Q: What surface does this nanobody cover on its target, the small ribosomal subunit protein bS16 from Chloroflexota?

Target: MIKLRLRRTGSKKRPSYRIVVAPSTAPRDGRFLEIVGYYNPLNDPPTVSVKEARLFHWLSVGGQMTDSLKRILKYHGTIERYNLFKSGELTKEDLDVDTDKEGKVAESTETEVSEVEAPEIEMPEVELPTSG

Starting nanobody: QVQLVESGGGLVQAGASLRLSCAASGSIDDDDLERVGWYRQAPGKQRELVAAIFVIVDAENYADSVKGRFTISRDRAKNMVYLQMNSLKPEDTAVYYCNFRIFEKYKFTNSWGQGTQVTVSS

In silico complex, binder last:
Amino acid sequence: MIKLRLRRTGSKKRPSYRIVVAPSTAPRDGRFLEIVGYYNPLNDPPTVSVKEARLFHWLSVGGQMTDSLKRILKYHGTIERYNLFKSGELTKEDLDVDTDKEGKVAESTETEVSEVEAPEIEMPEVELPTSG
Amino acid sequence: QVQLVESGGGLVQAGASLRLSCAASGSIDDDDLERVGWYRQAPGKQRELVAAIFVIVDAENYADSVKGRFTISRDRAKNMVYLQMNSLKPEDTAVYYCNFRIFEKYKFTNSWGQGTQVTVSS
């Protein structure tokens, strides 16, 4: 059975997580099949990055999310987008369209989509509060 | 709406210990609570994160400057958050703020207490 879960990648002082696909028999810190995103809780707001095409593929072939991952992806809006994908309201071409922020594709945002490259996610820093 | 009240601050000598408490009241759904933590702000400085518990992943984070001298803890049943501060230094002098980060329908809301003064004399 395939699980989608969080795998810690930061030092014990700086929590940072990959979203990974792994066999359910694998240890939490052990082998995984694929990285499909990142969660960085030290930012405010926390940052979430998702490779939607890869994530939705694994979900559609029966992959199961842990409760922690499900909560984070609900916050990010990914669960709603997966439901729209299952219903056919989103198609494969609608996925990952806003993840490339290197400047070329984002110019004329709504009409054309090119292939997505996931940038390396910056590690969270101690945040300077601006609200409150 | 969550209201936070800090207590336990005061004036102490370097090397001493203090325990800060944060009492949370109001409607708190643990499923919506993403982070609890302590920030501090010294005069003329920016507010900085001191310690946090990331509730969803059950992980802790501490500022480097508190190098295992501080311990954050939480009592879920009493809606209390604590900061145990040991081996206090004059550099720890600041107003300490309790903070809850709550997830609500695709956005985070930060709730803050009014702060409690900690002063460490040399």

A: It covers strand residues P15, Y17 and Y39, the loop from P41 to P46, and a helix bearing S68, R71, I72 and Y75. Numbering is sequential along each chain, not by an antibody scheme. All structures and binding effects here are computed rather than measured.

Q: Each step changes the baseline, the best binder so far. Would you keep or drop R to K at position 101, in CDR3?

A: R101 salt-bridges target D44, hydrogen-bonds to the P41 and N43 backbone, and rests against P46. Drop it; predicted binding suffers greatly. No reliable pose emerges, suggesting that charge alone cannot replace arginine's branched hydrogen-bonding tip.

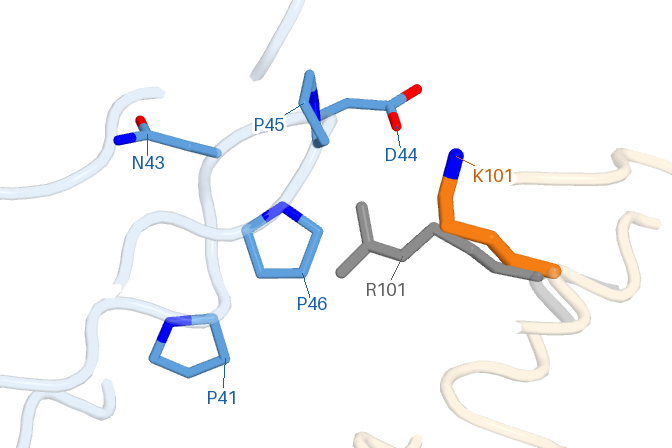
R to K at position 101 near target P41, N43 and D44, with the old side chain gray, the new orange and target residues blue. Only one of the repeated predictions is pictured each time, with dashes for its possible hydrogen bonds; the discussion ignores those that don't recur across predictions.

Q: Good or bad: V to F at position 57, in CDR2?

A: V57 nestles against target Y17 and Y39. Very bad for predicted binding. The pose becomes uncertain, perhaps because the ring is too bulky.

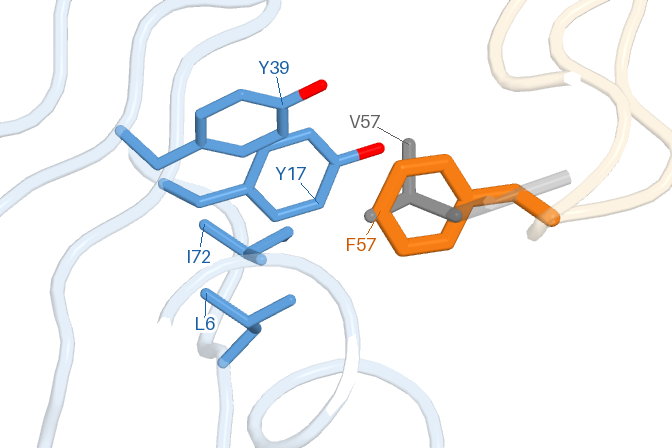
V to F at position 57, near target Y17 and Y39.

Q: Imagine N to S at position 61, in CDR2. How would affinity compare?

A: N61 lies against target P15 and L42. Predicted affinity is comparable, so the baseline stays. Serine only grazes those two and K13 in a shifted pose, so that packing seems dispensable.

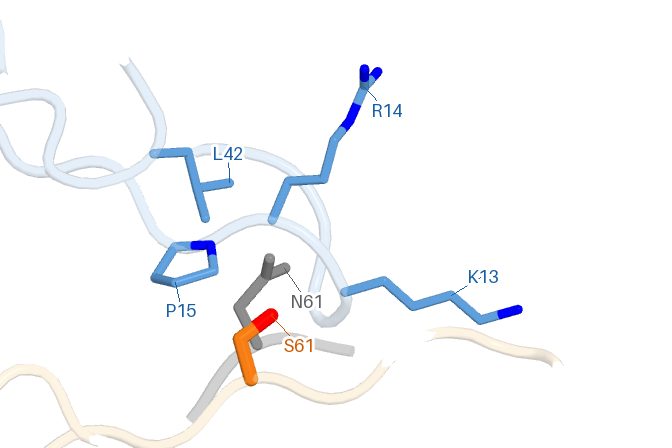
N to S at position 61, near target K13, P15 and L42.

Q: Is R to Y at position 101 an improvement?

A: This replaces the arginine gripping the target's P41–P46 loop. No, predicted binding is far worse. No convincing pose forms; tyrosine presumably cannot reproduce the salt bridge and backbone bonds.

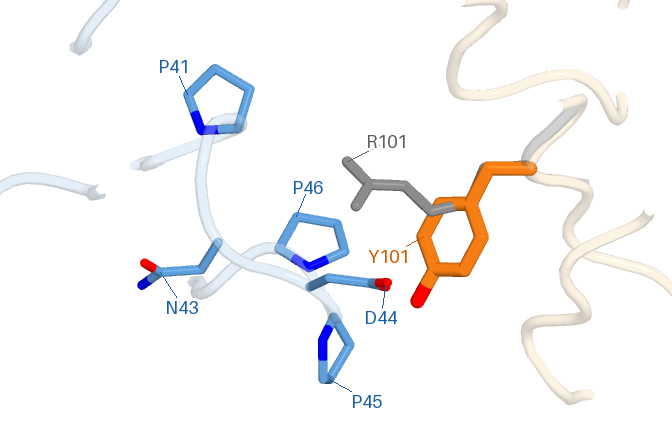
R to Y at position 101, near target P41, N43 and D44.

Q: Keep or drop N to G at position 110, in CDR3?

A: N110 just brushes target D44. Either way; predicted binding hardly moves, and asparagine stays. The pose shifts and glycine makes no lasting contact, but there was apparently little to lose.

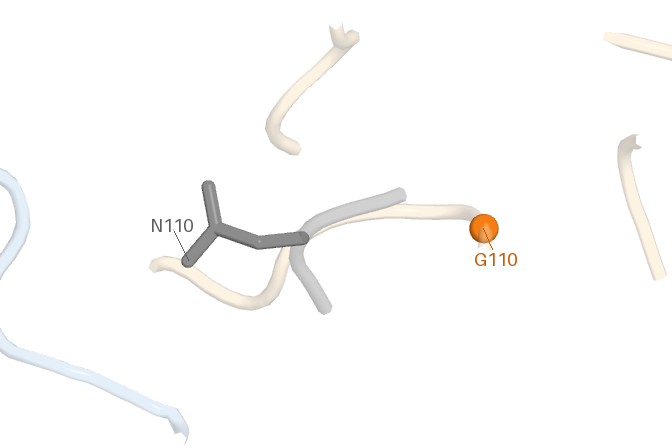
N to G at position 110, with no target residue close enough to draw.

Q: Good or bad: R to L at position 101?

A: Arginine offers the target loop both polar bonds and packing. Bad, by prediction. Leucine keeps only the P46 packing, so the polar bonds probably matter. Binder E34 also meets P46, while binder K67 approaches the like-charged target K13.

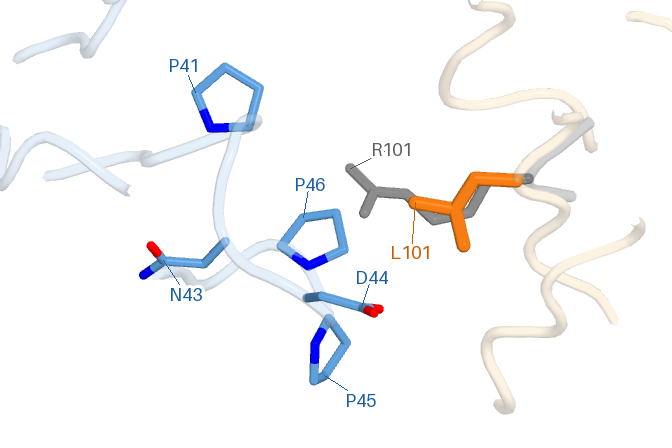
R to L at position 101, near target D44 and P46.

Q: How would affinity compare with E to W at position 34, in CDR1?

A: E34 hydrogen-bonds to target Y39. Predicted affinity is lower. There is no dependable pose, possibly because a large neutral ring fits poorly here.

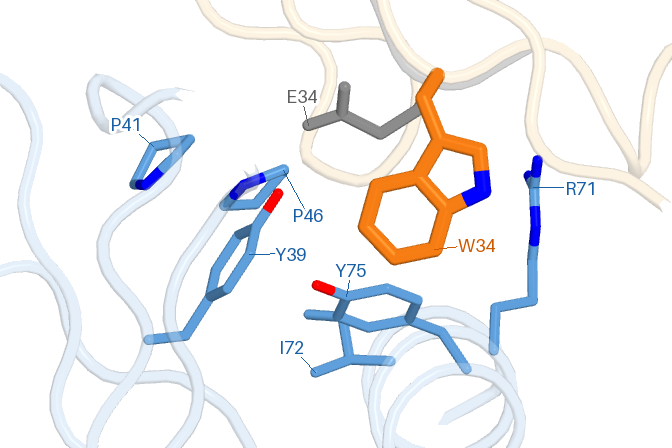
E to W at position 34, near target Y39, P46 and Y75.

Q: Does R to E at position 101 improve things?

A: The arginine pairs with target D44. No, predicted binding falls sharply. No pose is trustworthy; glutamate would likely repel D44 and cannot donate the backbone bonds.

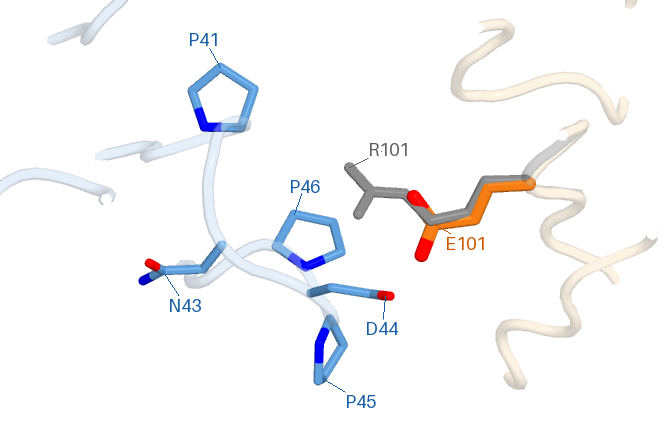
R to E at position 101, near target N43 and D44.

Q: Keep or drop A to L at position 59, in CDR2?

A: A59 touches target P15. Keep it; predicted binding improves, making this the baseline. Leucine plausibly covers more of the proline's nonpolar ring, though the pose shifts and binder R101 loses its bond to target N43.

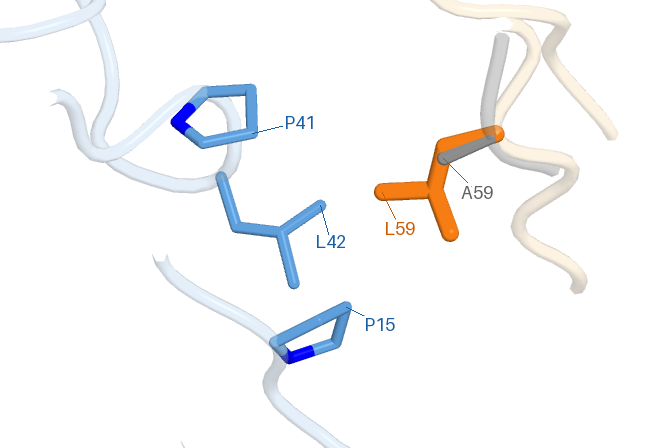
A to L at position 59, near target P15, P41 and L42.

Q: Good or bad: D to W at position 31, in CDR1?

A: D31 now makes a backbone hydrogen bond with target Y75. Neither, by prediction, so aspartate stays. In a shifted pose, tryptophan leans on target D67, K70 and R71, with a backbone bond to R71. The extra packing seems to add little.

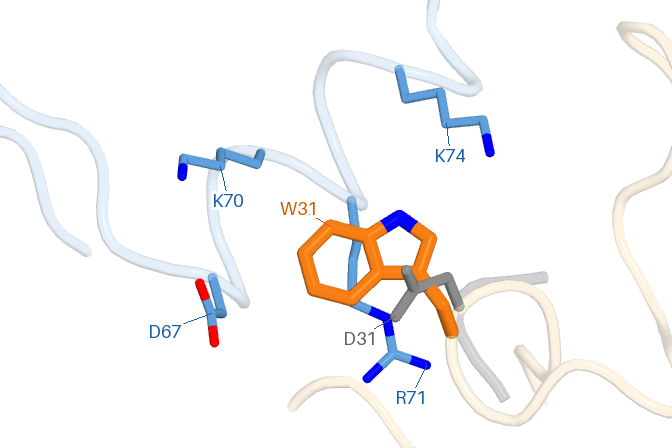
D to W at position 31, near target D67, K70 and R71.

Q: Imagine Y to K at position 106, in CDR3. What happens to affinity?

A: Y106 hydrogen-bonds to target E80. Predicted affinity is higher, and the replacement joins the baseline. The pose adjusts and lysine salt-bridges E80, probably a better match for that acid.

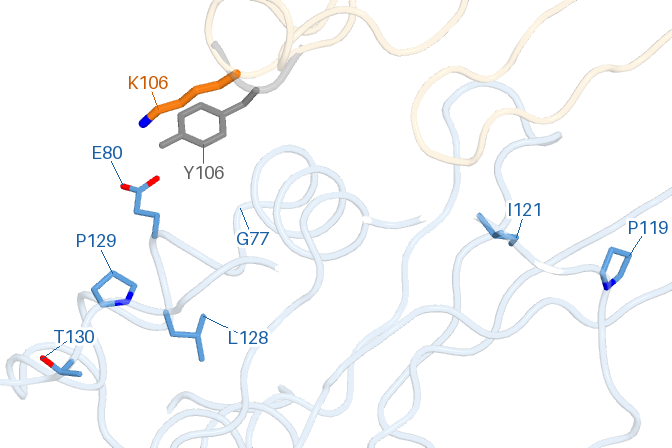
Y to K at position 106, near target G77 and E80.

Q: Is D to W at position 32, in CDR1, an improvement?

A: D32 salt-bridges target K74. No, it is a predicted setback. Tryptophan lies against K74 and Y75, which apparently fails to offset losing the charge pair and binder R101's packing on target P46.

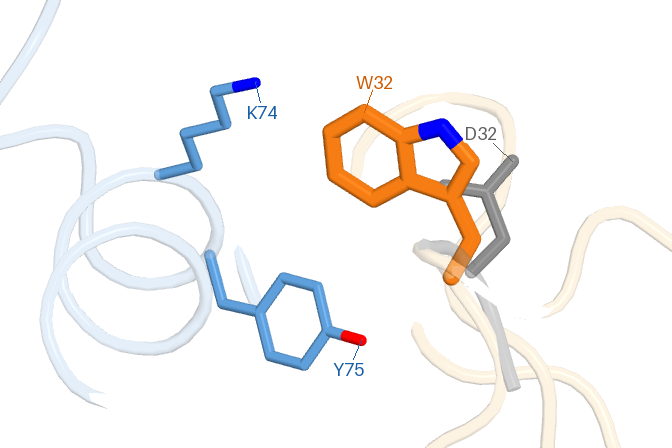
D to W at position 32, near target K74 and Y75.

Q: Keep or drop E to D at position 34?

A: E34 now rests on target Y75. Keep it; predicted binding improves, giving a new baseline. Aspartate only skims target Y39 and P46, but the shorter side chain may let the binder settle differently. Binder R101 gains backbone bonds to P41 and N43, and framework D64 pairs with target K13, while binder D32 and K106 lose their salt bridges.

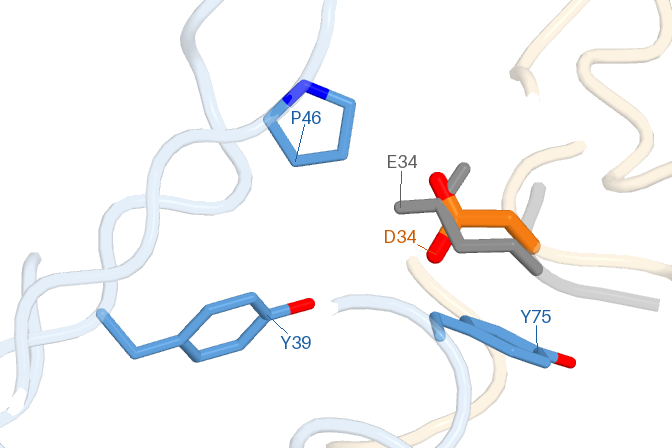
E to D at position 34, near target Y39, P46 and Y75.

Q: Good or bad: D to E at position 31?

A: D31 makes backbone hydrogen bonds with target R71 and Y75. Neither, by prediction; the baseline stands. Both bonds survive a pose shift, presumably because they depend little on the side chain.

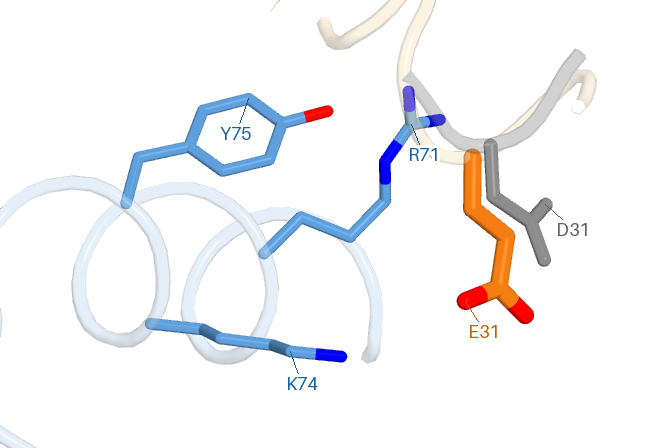
D to E at position 31, near target R71 and Y75.

Q: How would affinity compare with F to W at position 54, in CDR2?

A: F54 sits against target P41 and L42. Predicted affinity is lower. Tryptophan keeps both contacts and hydrogen-bonds to the P41 backbone, and binder D32 regains target K74. However, the pose shifts and binder R101 loses its N43 bond, so the larger ring may disturb the fit.

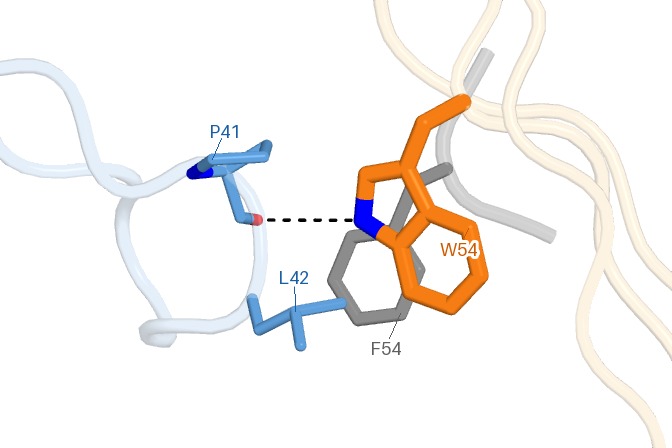
F to W at position 54, near target P41 and L42.

Q: Is F to D at position 54 an improvement?

A: Phenylalanine covers that same nonpolar pair. No, predicted binding worsens. Aspartate hydrogen-bonds to target Y39 and keeps P41, but leaves L42. Despite gains elsewhere, the shifted binder loses R101's backbone bonds and D64's salt bridge. A small charged group probably suits this patch poorly.

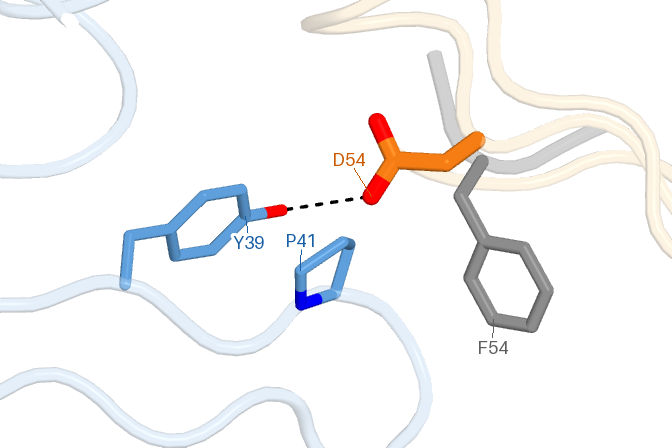
F to D at position 54, near target Y39 and P41.

Q: Keep or drop D to N at position 34?

A: D34 lightly touches target Y39 and P46. Drop it; predicted binding suffers greatly. Asparagine grazes those and Y75. As the pose shifts, binder R101 loses its P41 bond, though V57 reaches P41 and K106 regains target E80. The negative charge may matter, but the contacts don't explain so large a fall.

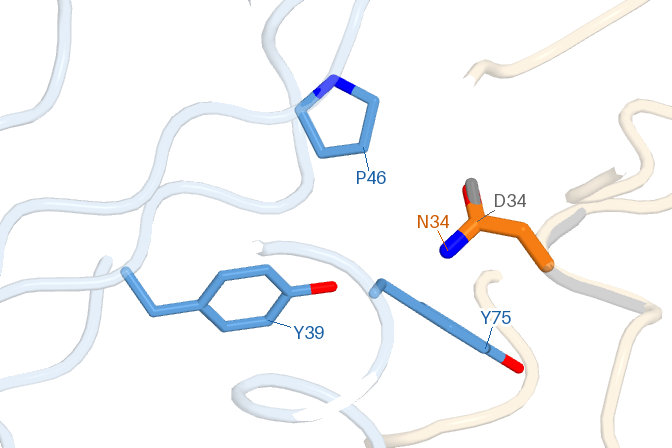
D to N at position 34, near target Y39, P46 and Y75.

Q: Which design is best overall?

A: The one combining A to L at position 59, Y to K at position 106 and E to D at position 34. It is predicted to bind far better than the start, with a confidently modelled interface.

Final nanobody: QVQLVESGGGLVQAGASLRLSCAASGSIDDDDLDRVGWYRQAPGKQRELVAAIFVIVDLENYADSVKGRFTISRDRAKNMVYLQMNSLKPEDTAVYYCNFRIFEKKKFTNSWGQGTQVTVSS

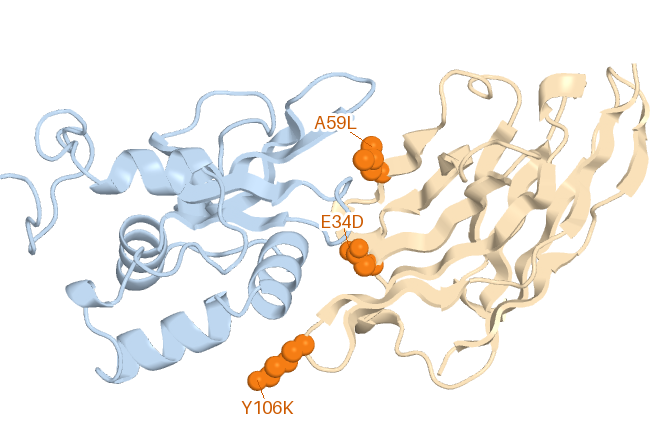
The final complex, target pale blue and binder pale orange, with side chains that differ from the start as orange spheres.

Q: What does this target want from a binder?

A: The predictions favor arginine at binder position 101, bonding to target D44 and the nearby backbone. Around it they favor fitted nonpolar side chains: F54 on target P41 and L42, V57 on Y17 and Y39, and L59 on P15. Binder I56, F103 and F108 also pack against the target helix, though no step tests them.

They favor a short acid at binder position 34, aspartate over tryptophan at 32, and lysine at 106, although the final model lacks the salt bridges from 32 and 106. Positions 31, 61 and 110 tolerate the replacements tried. The predictions argue against replacing R101, enlarging the side chains at 34, 54 or 57, putting an acid at 54, or removing the charge at 34.